# Nanobody designs against a Methyloversatilis PIN domain protein

The target is a PIN domain protein from Methyloversatilis.

Target sequence: MRILLDTHVIIWLAHAPGKVAVRTRERISDPASTIYISPVSIWEMTIKCGIGKLDLGSDVAGFARAAYLELAALDLPLALDHFRHLAELPLHHHDPFDRLLFAQARSEALCFATADNAFDAYGDAGVTMLRC

Starting nanobody, numbered sequentially along the chain: EVQLVESGGGVVQPGGSLRLSCAASGFTVSSSVMSWVRQAPGKGPEWVSSISGGSGTIYYADSVKGRFTISRDNSKNTLYLQMNSLRPEDTALYYCARERPFGPLGSDKSSQGTLVTVSS

Predicted structure:
Amino acid sequence: MRILLDTHVIIWLAHAPGKVAVRTRERISDPASTIYISPVSIWEMTIKCGIGKLDLGSDVAGFARAAYLELAALDLPLALDHFRHLAELPLHHHDPFDRLLFAQARSEALCFATADNAFDAYGDAGVTMLRC
Amino acid sequence: EVQLVESGGGVVQPGGSLRLSCAASGFTVSSSVMSWVRQAPGKGPEWVSSISGGSGTIYYADSVKGRFTISRDNSKNTLYLQMNSLRPEDTALYYCARERPFGPLGSDKSSQGTLVTVSS
């Protein structure tokens, strides 16, 4: 299973792993799964730490490096097709980071691991969701 | 050597309170992600609460939010779980764990557990 992680899921896997649903944790840890982390999540964490809304216990680069290493995660760089998908999304979800992550998952045919029920409004958008 | 030793379990009536303690040695509690986990008879492990290293960001399972409070005392290198308004469904073996960030739940080091029984 090819899985893109929502920003909060990355943080919870480090700080509160039990907050991620058992079924979702099992899929993420399955050796047959490929885990992706987007620079969009790194950007979101950088902003939130800079404004005091998030404390990772380390600098963002160090936290991200540990996440890539420990999850054996692949980088999911931004591509023009991701923005084409983003432009096609209805404005059901207002968080620009989450919208772009969802668009990346849609464009790359990835499963999207998230705790955010706001994505339910997209219905049959062609993205398999792993709920937390 | 890394050790986690828990205490404070027992039998209480519904609505009662207990405080669990988990004394750590061989590492610094305030630098680690620490969790409380419980296992009811015949069931798998259930995560209860975590406190992150450093700033101490706190997380709870929905089933205990508002009733349980995780804390730590850095001078005693000890983790606590204050359990209030206890219910029969809280009956379980409770243990503390040091978590490996991004690892499986309870996969690094855990205590042996202390039994909490909530019965009328």

Every structure and effect described here comes from a computational prediction, not from a measurement.

## The CDR3 loop and the face around target His15

The first design swaps binder Val33 to Leu, Ser50 to Tyr, Arg100 to Gly and Pro101 to Leu. Our model estimates that these swaps greatly diminish binding, so the starting nanobody remains the running best. Originally, Val33 rests on target His15, Ser50 on target Ala16 and Pro101 on target Ala14, while Arg100 has no stable partner. The variant cannot be placed reliably on the target. Larger side chains may crowd this stretch, but no single swap can be blamed.

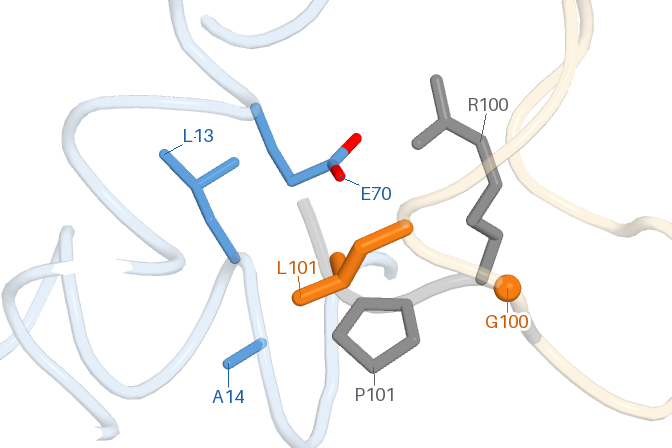
Pro101 to Leu and Arg100 to Gly, overlaid on the earlier pose near target Leu13, Ala14 and Glu70, with old side chains gray, new ones orange and target residues blue. Only one of the repeated predictions is pictured each time, with dashes for its possible hydrogen bonds; a bond that most other predictions lack is treated as absent in the text.

The next design changes binder Val33 to Gly, Ser50 to Tyr, Tyr59 to Leu and Phe102 to Gln. Relative to the running best, it is predicted to associate far more weakly. Tyr59 had covered target Trp12, His15, Ala16 and Lys19. Phe102, in CDR3, had filled a largely hydrophobic pocket formed by target Ile10, Leu13, Ala14, Phe63, Ala66, Ala67, Glu70 and Leu71. No dependable pose remains. A polar glutamine probably suits that pocket poorly, though the other swaps may contribute.

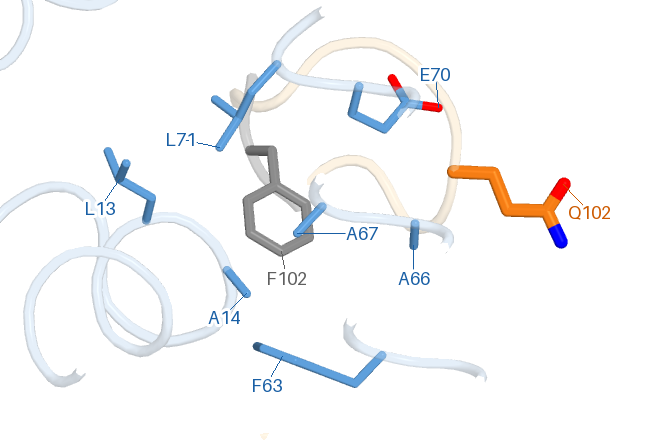
Phe102 to Gln, overlaid on the earlier pose among target Leu13, Phe63, Ala67 and Leu71.

If binder Val33 to His, Gly54 to Asn, Pro101 to Ala and Pro104 to Ile are introduced, the predicted verdict for binding is severe impairment. Of the replaced residues, only Val33 and Pro101 had steady contacts, with target His15 and Ala14 respectively. The model finds no convincing arrangement for the variant. Removing both prolines could loosen CDR3, although this design does not test that separately.

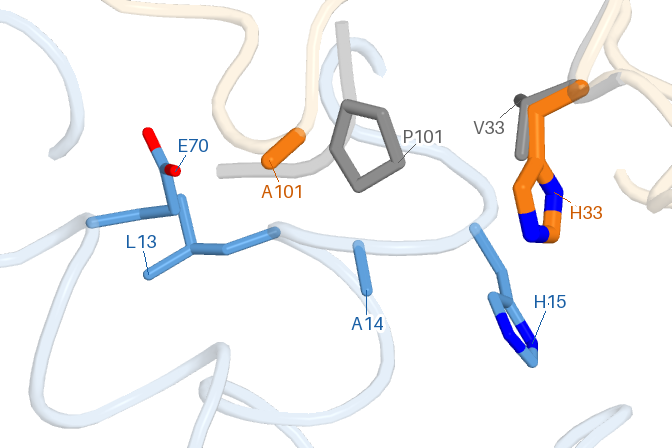
Val33 to His and Pro101 to Ala, overlaid on the earlier pose beside target Leu13, Ala14, His15 and Glu70.

Binder Phe102 to Leu is tried alone, and our model estimates that it sharply diminishes binding. Besides filling the pocket, Phe102 makes a backbone-to-backbone hydrogen bond with target Leu13. With leucine, the placement of the whole nanobody becomes uncertain, which suggests that hydrophobic character alone is not enough here.

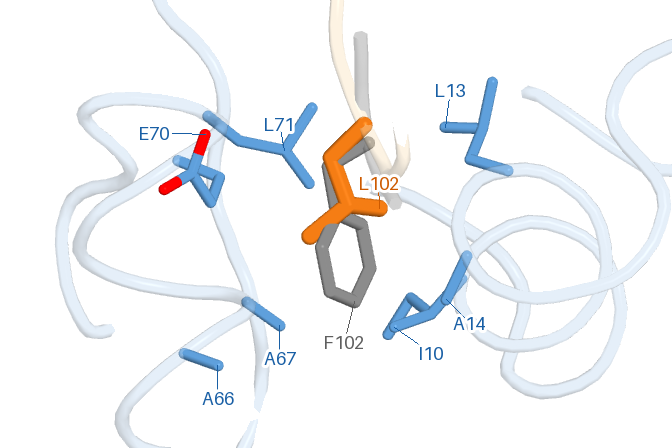
Phe102 to Leu among target Ile10, Leu13, Ala14, Ala67 and Leu71.

## CDR2 and the pocket around CDR3

Relative to the running best, binder Ser52 to Thr is predicted to strengthen the association, and it is carried forward. Both side chains lie against target His15. Elsewhere, binder Ser50 loses its packing against target Ala16, as does binder Ser55 against target Asp55. Threonine's extra methyl group may fit the histidine more snugly, but the contacts do not clearly explain the gain.

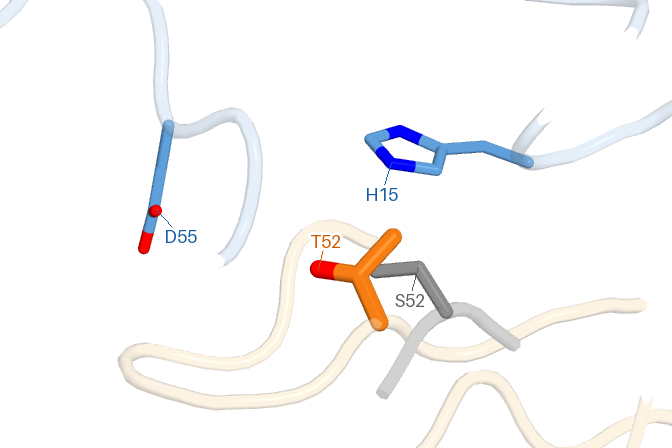
Ser52 to Thr beside target His15 and Asp55.

If binder Gly53 to Tyr is introduced, the expected verdict for binding is essentially no change, and the swap is not kept. Glycine only grazes target Gly57. Tyrosine lies against target His15, Leu56 and Gly57, and hydrogen bonds to His15 and the Leu56 backbone. The cost of burying polar groups or restricting the loop may offset these additions.

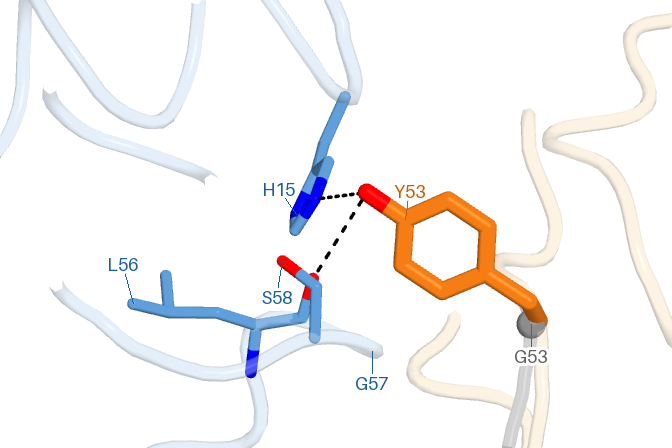
Gly53 to Tyr with target His15, Leu56, Gly57 and Ser58.

Another design combines binder Thr52 to Lys, Gly54 to Ser, Ser55 to Gly and Leu105 to Phe. Our model estimates a large loss of binding. Beforehand, Thr52 touches target His15, Ser55 hydrogen bonds to target Asp55, Leu105 brushes target Pro17, and Gly54 has no regular partner. Afterwards there is no trustworthy pose. Glycine lacks serine's hydroxyl and lysine may fit poorly beside the histidine, but their effects cannot be separated.

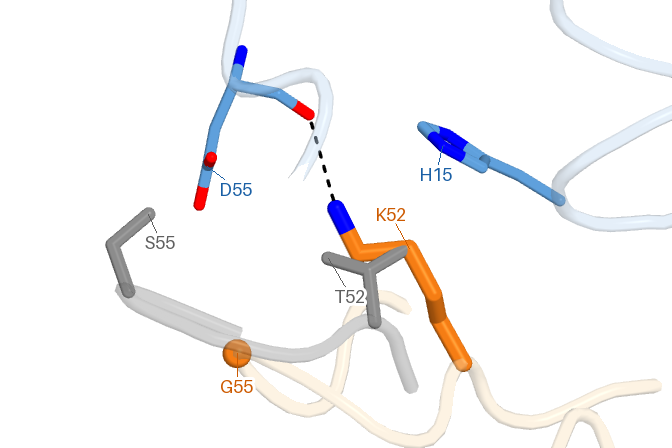
Thr52 to Lys and Ser55 to Gly near target His15 and Asp55.

Binder Phe102 to Leu returns, now alongside Thr52. Relative to the running best, it greatly weakens the modelled association. This time a pose survives, with leucine touching target Ala14, Phe63, Ala67, Glu70 and Leu71. It misses target Ile10, Leu13 and Ala66, the backbone bond to Leu13 disappears, and binder Pro101 leaves target Ala14. The smaller, branched side chain appears to fill only part of the pocket.

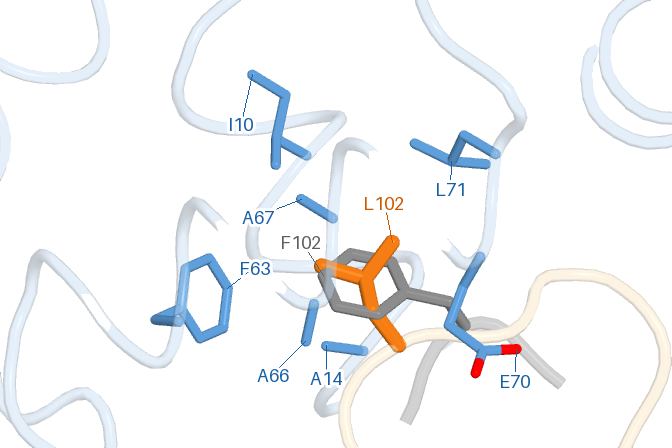
Phe102 to Leu among target Ile10, Ala14, Phe63, Ala66 and Leu71.

With binder Thr52 to Leu, the predicted verdict for binding is little change, so threonine stays. Leucine keeps the contact with target His15 and reaches target Asp55 and Leu56. Binder Thr57 gains packing and a hydrogen bond with target Asp55, and binder Trp47 meets target Pro17. However, binder Val33 leaves target His15, and binder Phe102 loses its backbone bond to target Leu13. The gains and losses plausibly cancel.

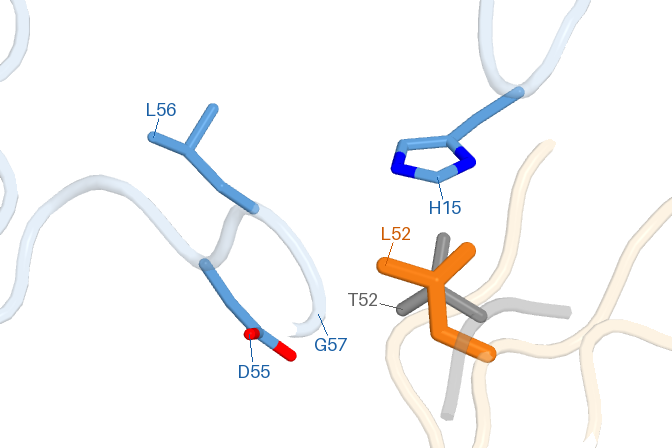
Thr52 to Leu beside target His15, Asp55, Leu56 and Gly57.

Our model estimates that binder Phe102 to Met greatly diminishes binding. Methionine reaches much of the pocket but loses target Phe63 and Ala66, along with the backbone bond to target Leu13. Binder Pro101 again leaves target Ala14, and a new salt bridge from binder Arg100 to target Glu70 does not compensate. Together with the leucine results, this suggests that the pocket prefers a broad, rigid ring.

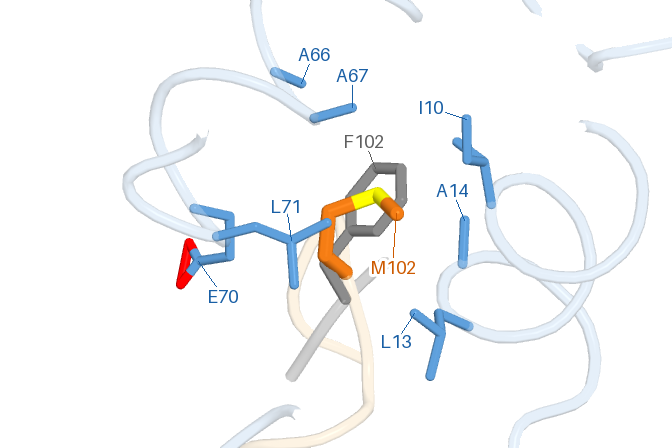
Phe102 to Met among target Ile10, Leu13, Ala66, Glu70 and Leu71.

Relative to the running best, binder Ser50 to Leu, Ser55 to Arg, Thr57 to Arg and Phe102 to Val are together predicted to weaken the association severely. Before the swaps, Ser50 hydrogen bonds to the backbone of target His15, Ser55 bonds to target Asp55, and Thr57 skims that aspartate. Arginines could in principle pair with its negative charge, yet the model settles on no clear pose. Valine probably underfills the Phe102 pocket, though losing the serine hydroxyls may also matter.

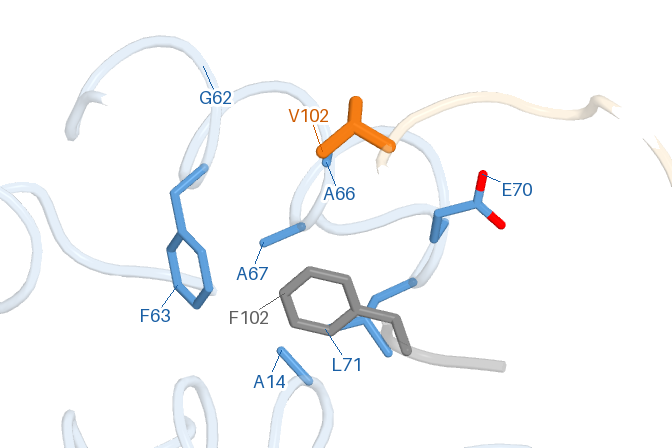
Phe102 to Val, overlaid on the earlier pose near target Ala14, Phe63, Ala67 and Leu71.

## The target's Asp55 loop and the surface around His15

If binder Thr57 to Leu is introduced, the predicted verdict for binding is improvement, and this design becomes the running best. Where threonine hardly reached target Asp55, leucine rests against both Asp55 and Leu56. The nanobody also shifts, bringing its Ser50, Glu99 and Leu105 against target Ala16, Pro17 and Glu26 respectively. Binder Ser50 and Ser55 give up their hydrogen bonds, and binder Val33 loses its packing with target His15. The longer nonpolar side chain and the adjusted pose apparently outweigh those losses.

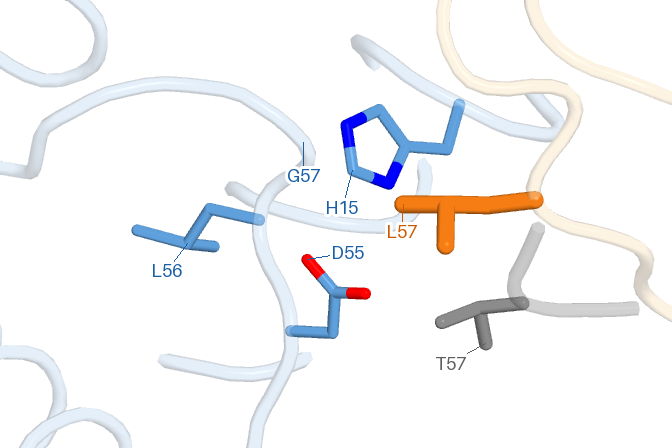
Thr57 to Leu with target His15, Asp55, Leu56 and Gly57.

The following design swaps binder Ser31 to Asp, Val33 to Leu, Gly106 to Glu and Ser107 to Pro. Our model estimates that it boosts binding, and all four swaps are carried forward. Val33 had only glancing contact with target Ala14, His15 and Pro17, whereas Leu33 sits against His15 and Pro17. Binder Arg100 also gains a salt bridge to target Glu70. Positions 31, 106 and 107 have no steady target contact before or after, but they could shape the loops, so Leu33 cannot take sole credit.

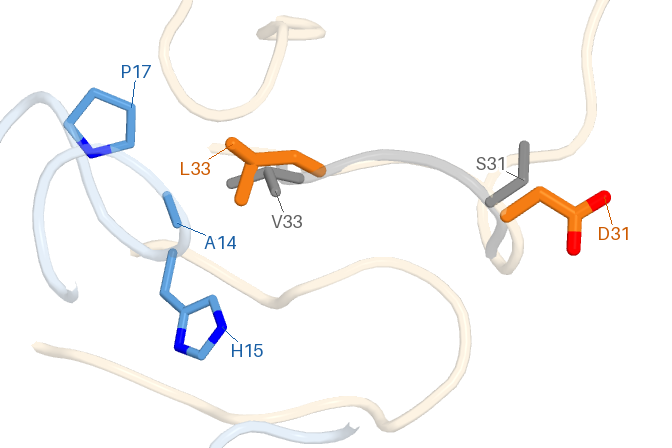
Val33 to Leu and Ser31 to Asp, shown with target Ala14, His15 and Pro17.

Relative to the running best, binder Ser50 to Phe, Ser55 to Gly, Leu57 to Trp and Tyr59 to Ile greatly weaken the computed association. Ser50 had touched target Ala16, Ser55 had grazed target Gly57, and Leu57 had covered target Asp55 and Leu56. Tyr59 had lain across target His15 and Ala16, hydrogen bonding to the histidine. Without a reliable pose for the variant, crowding by the new rings and loss of the tyrosine both remain possible causes.

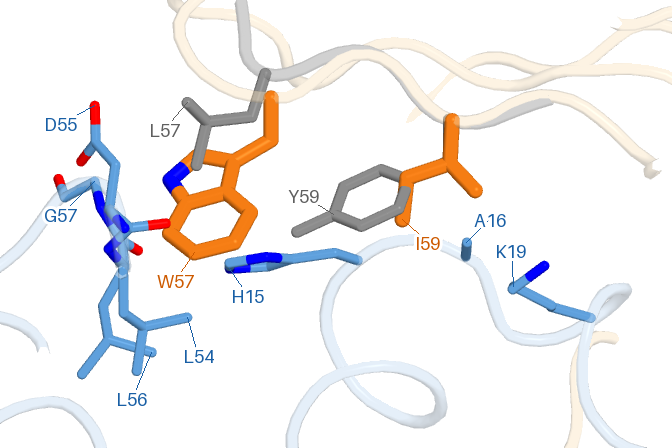
Leu57 to Trp and Tyr59 to Ile, overlaid on the earlier pose near target His15, Ala16, Asp55 and Leu56.

If binder Tyr59 to Trp is introduced alone, the expected verdict for binding is major impairment. Tryptophan still contacts target His15 and Ala16 and extends to target Ile11 and Trp12, but the hydrogen bond to His15 is gone. The backbone of binder Gly103 also loses a hydrogen bond to target Arg25. A larger ring seems unable to make up for these polar contacts.

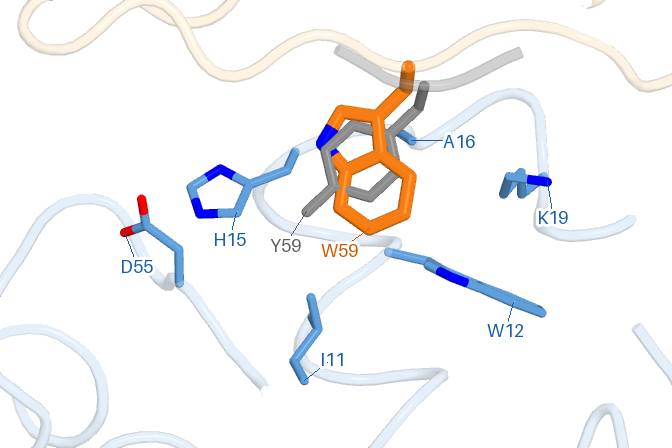
Tyr59 to Trp among target Ile11, Trp12, His15 and Ala16.

## The binder loops at the rim

Binder Asp31 to Ser, Leu57 to Thr, Pro104 to Gly and Pro107 to Ser come together, and our model estimates that they diminish binding. Thr57 only skims target Asp55, giving up leucine's packing on that loop. Pro104's backbone had hydrogen bonded to target Arg25, while glycine merely brushes target Arg25 and Ser29. Binder Gly103 loses its bond to that arginine too, and binder Leu105 leaves target Val22. Positions 31 and 107 still lack stable partners. Both lost packing and a more flexible CDR3 could contribute.

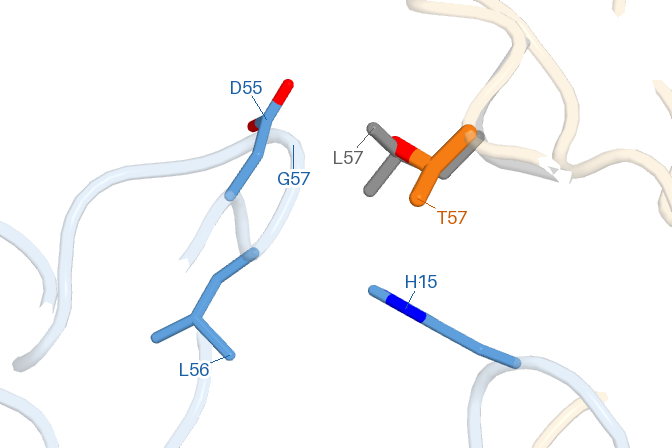
Leu57 to Thr beside target His15, Asp55, Leu56 and Gly57.

Relative to the running best, binder Ser32 to Ala is predicted to leave the association about the same, and it is not kept. Neither side chain steadily contacts the target, so this CDR1 hydroxyl probably matters little to the interface.

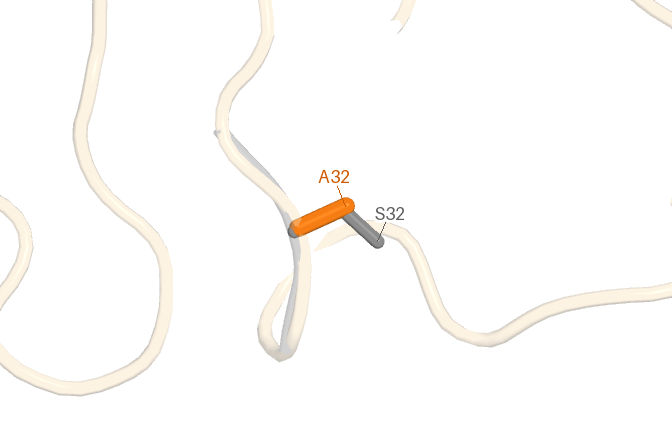
Ser32 to Ala, with no target residue close enough to be drawn.

## What this target wants from a binder

The best design overall carries Ser31 to Asp, Val33 to Leu, Ser52 to Thr, Thr57 to Leu, Gly106 to Glu and Ser107 to Pro. It is predicted to bind far better than the starting nanobody, and its interface is modelled with confidence.

Final nanobody: EVQLVESGGGVVQPGGSLRLSCAASGFTVSDSLMSWVRQAPGKGPEWVSSITGGSGLIYYADSVKGRFTISRDNSKNTLYLQMNSLRPEDTALYYCARERPFGPLEPDKSSQGTLVTVSS

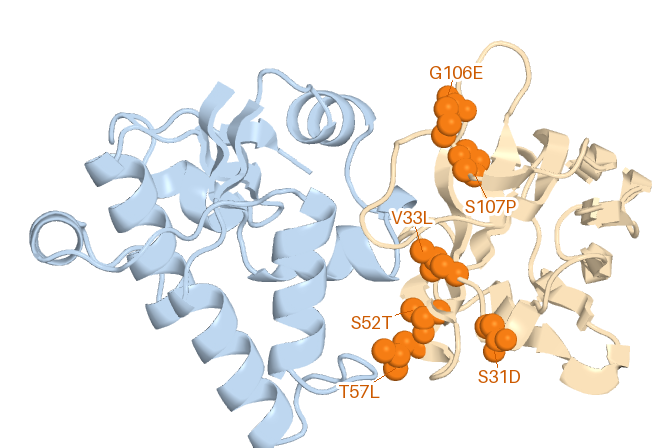
The whole final complex, with the target pale blue, the binder pale orange and side chains that differ from the start as orange spheres.

The predictions favor phenylalanine at binder position 102, filling the pocket between the target's helices while its backbone bonds to target Leu13. Around it, the favored CDR3 places Pro101 on target Ala14, pairs Arg100 with target Glu70, offers the Gly103 and Pro104 backbones to target Arg25, and lays Leu105 against target Val22 and Arg25.

Around target His15, they favor a hydrogen-bonding tyrosine at binder position 59 and threonine at 52, where leucine does about as well. Leucine is preferred to threonine at 57, reaching target Asp55 and Leu56. Binder Leu33 covers target His15 and Pro17, although its benefit is never isolated. Binder Ser50 sits against target Ala16, and binder Trp47, which is never varied, covers target Ala16, Gly18 and Lys19.

The predictions argue against leucine or methionine at 102 and tryptophan at 59. Bulky residues at 50 and replacements of Pro101 or Pro104 also deserve caution, though they appear only in combined swaps. Extra contacts alone, as with tyrosine at 53, do not guarantee better predicted binding.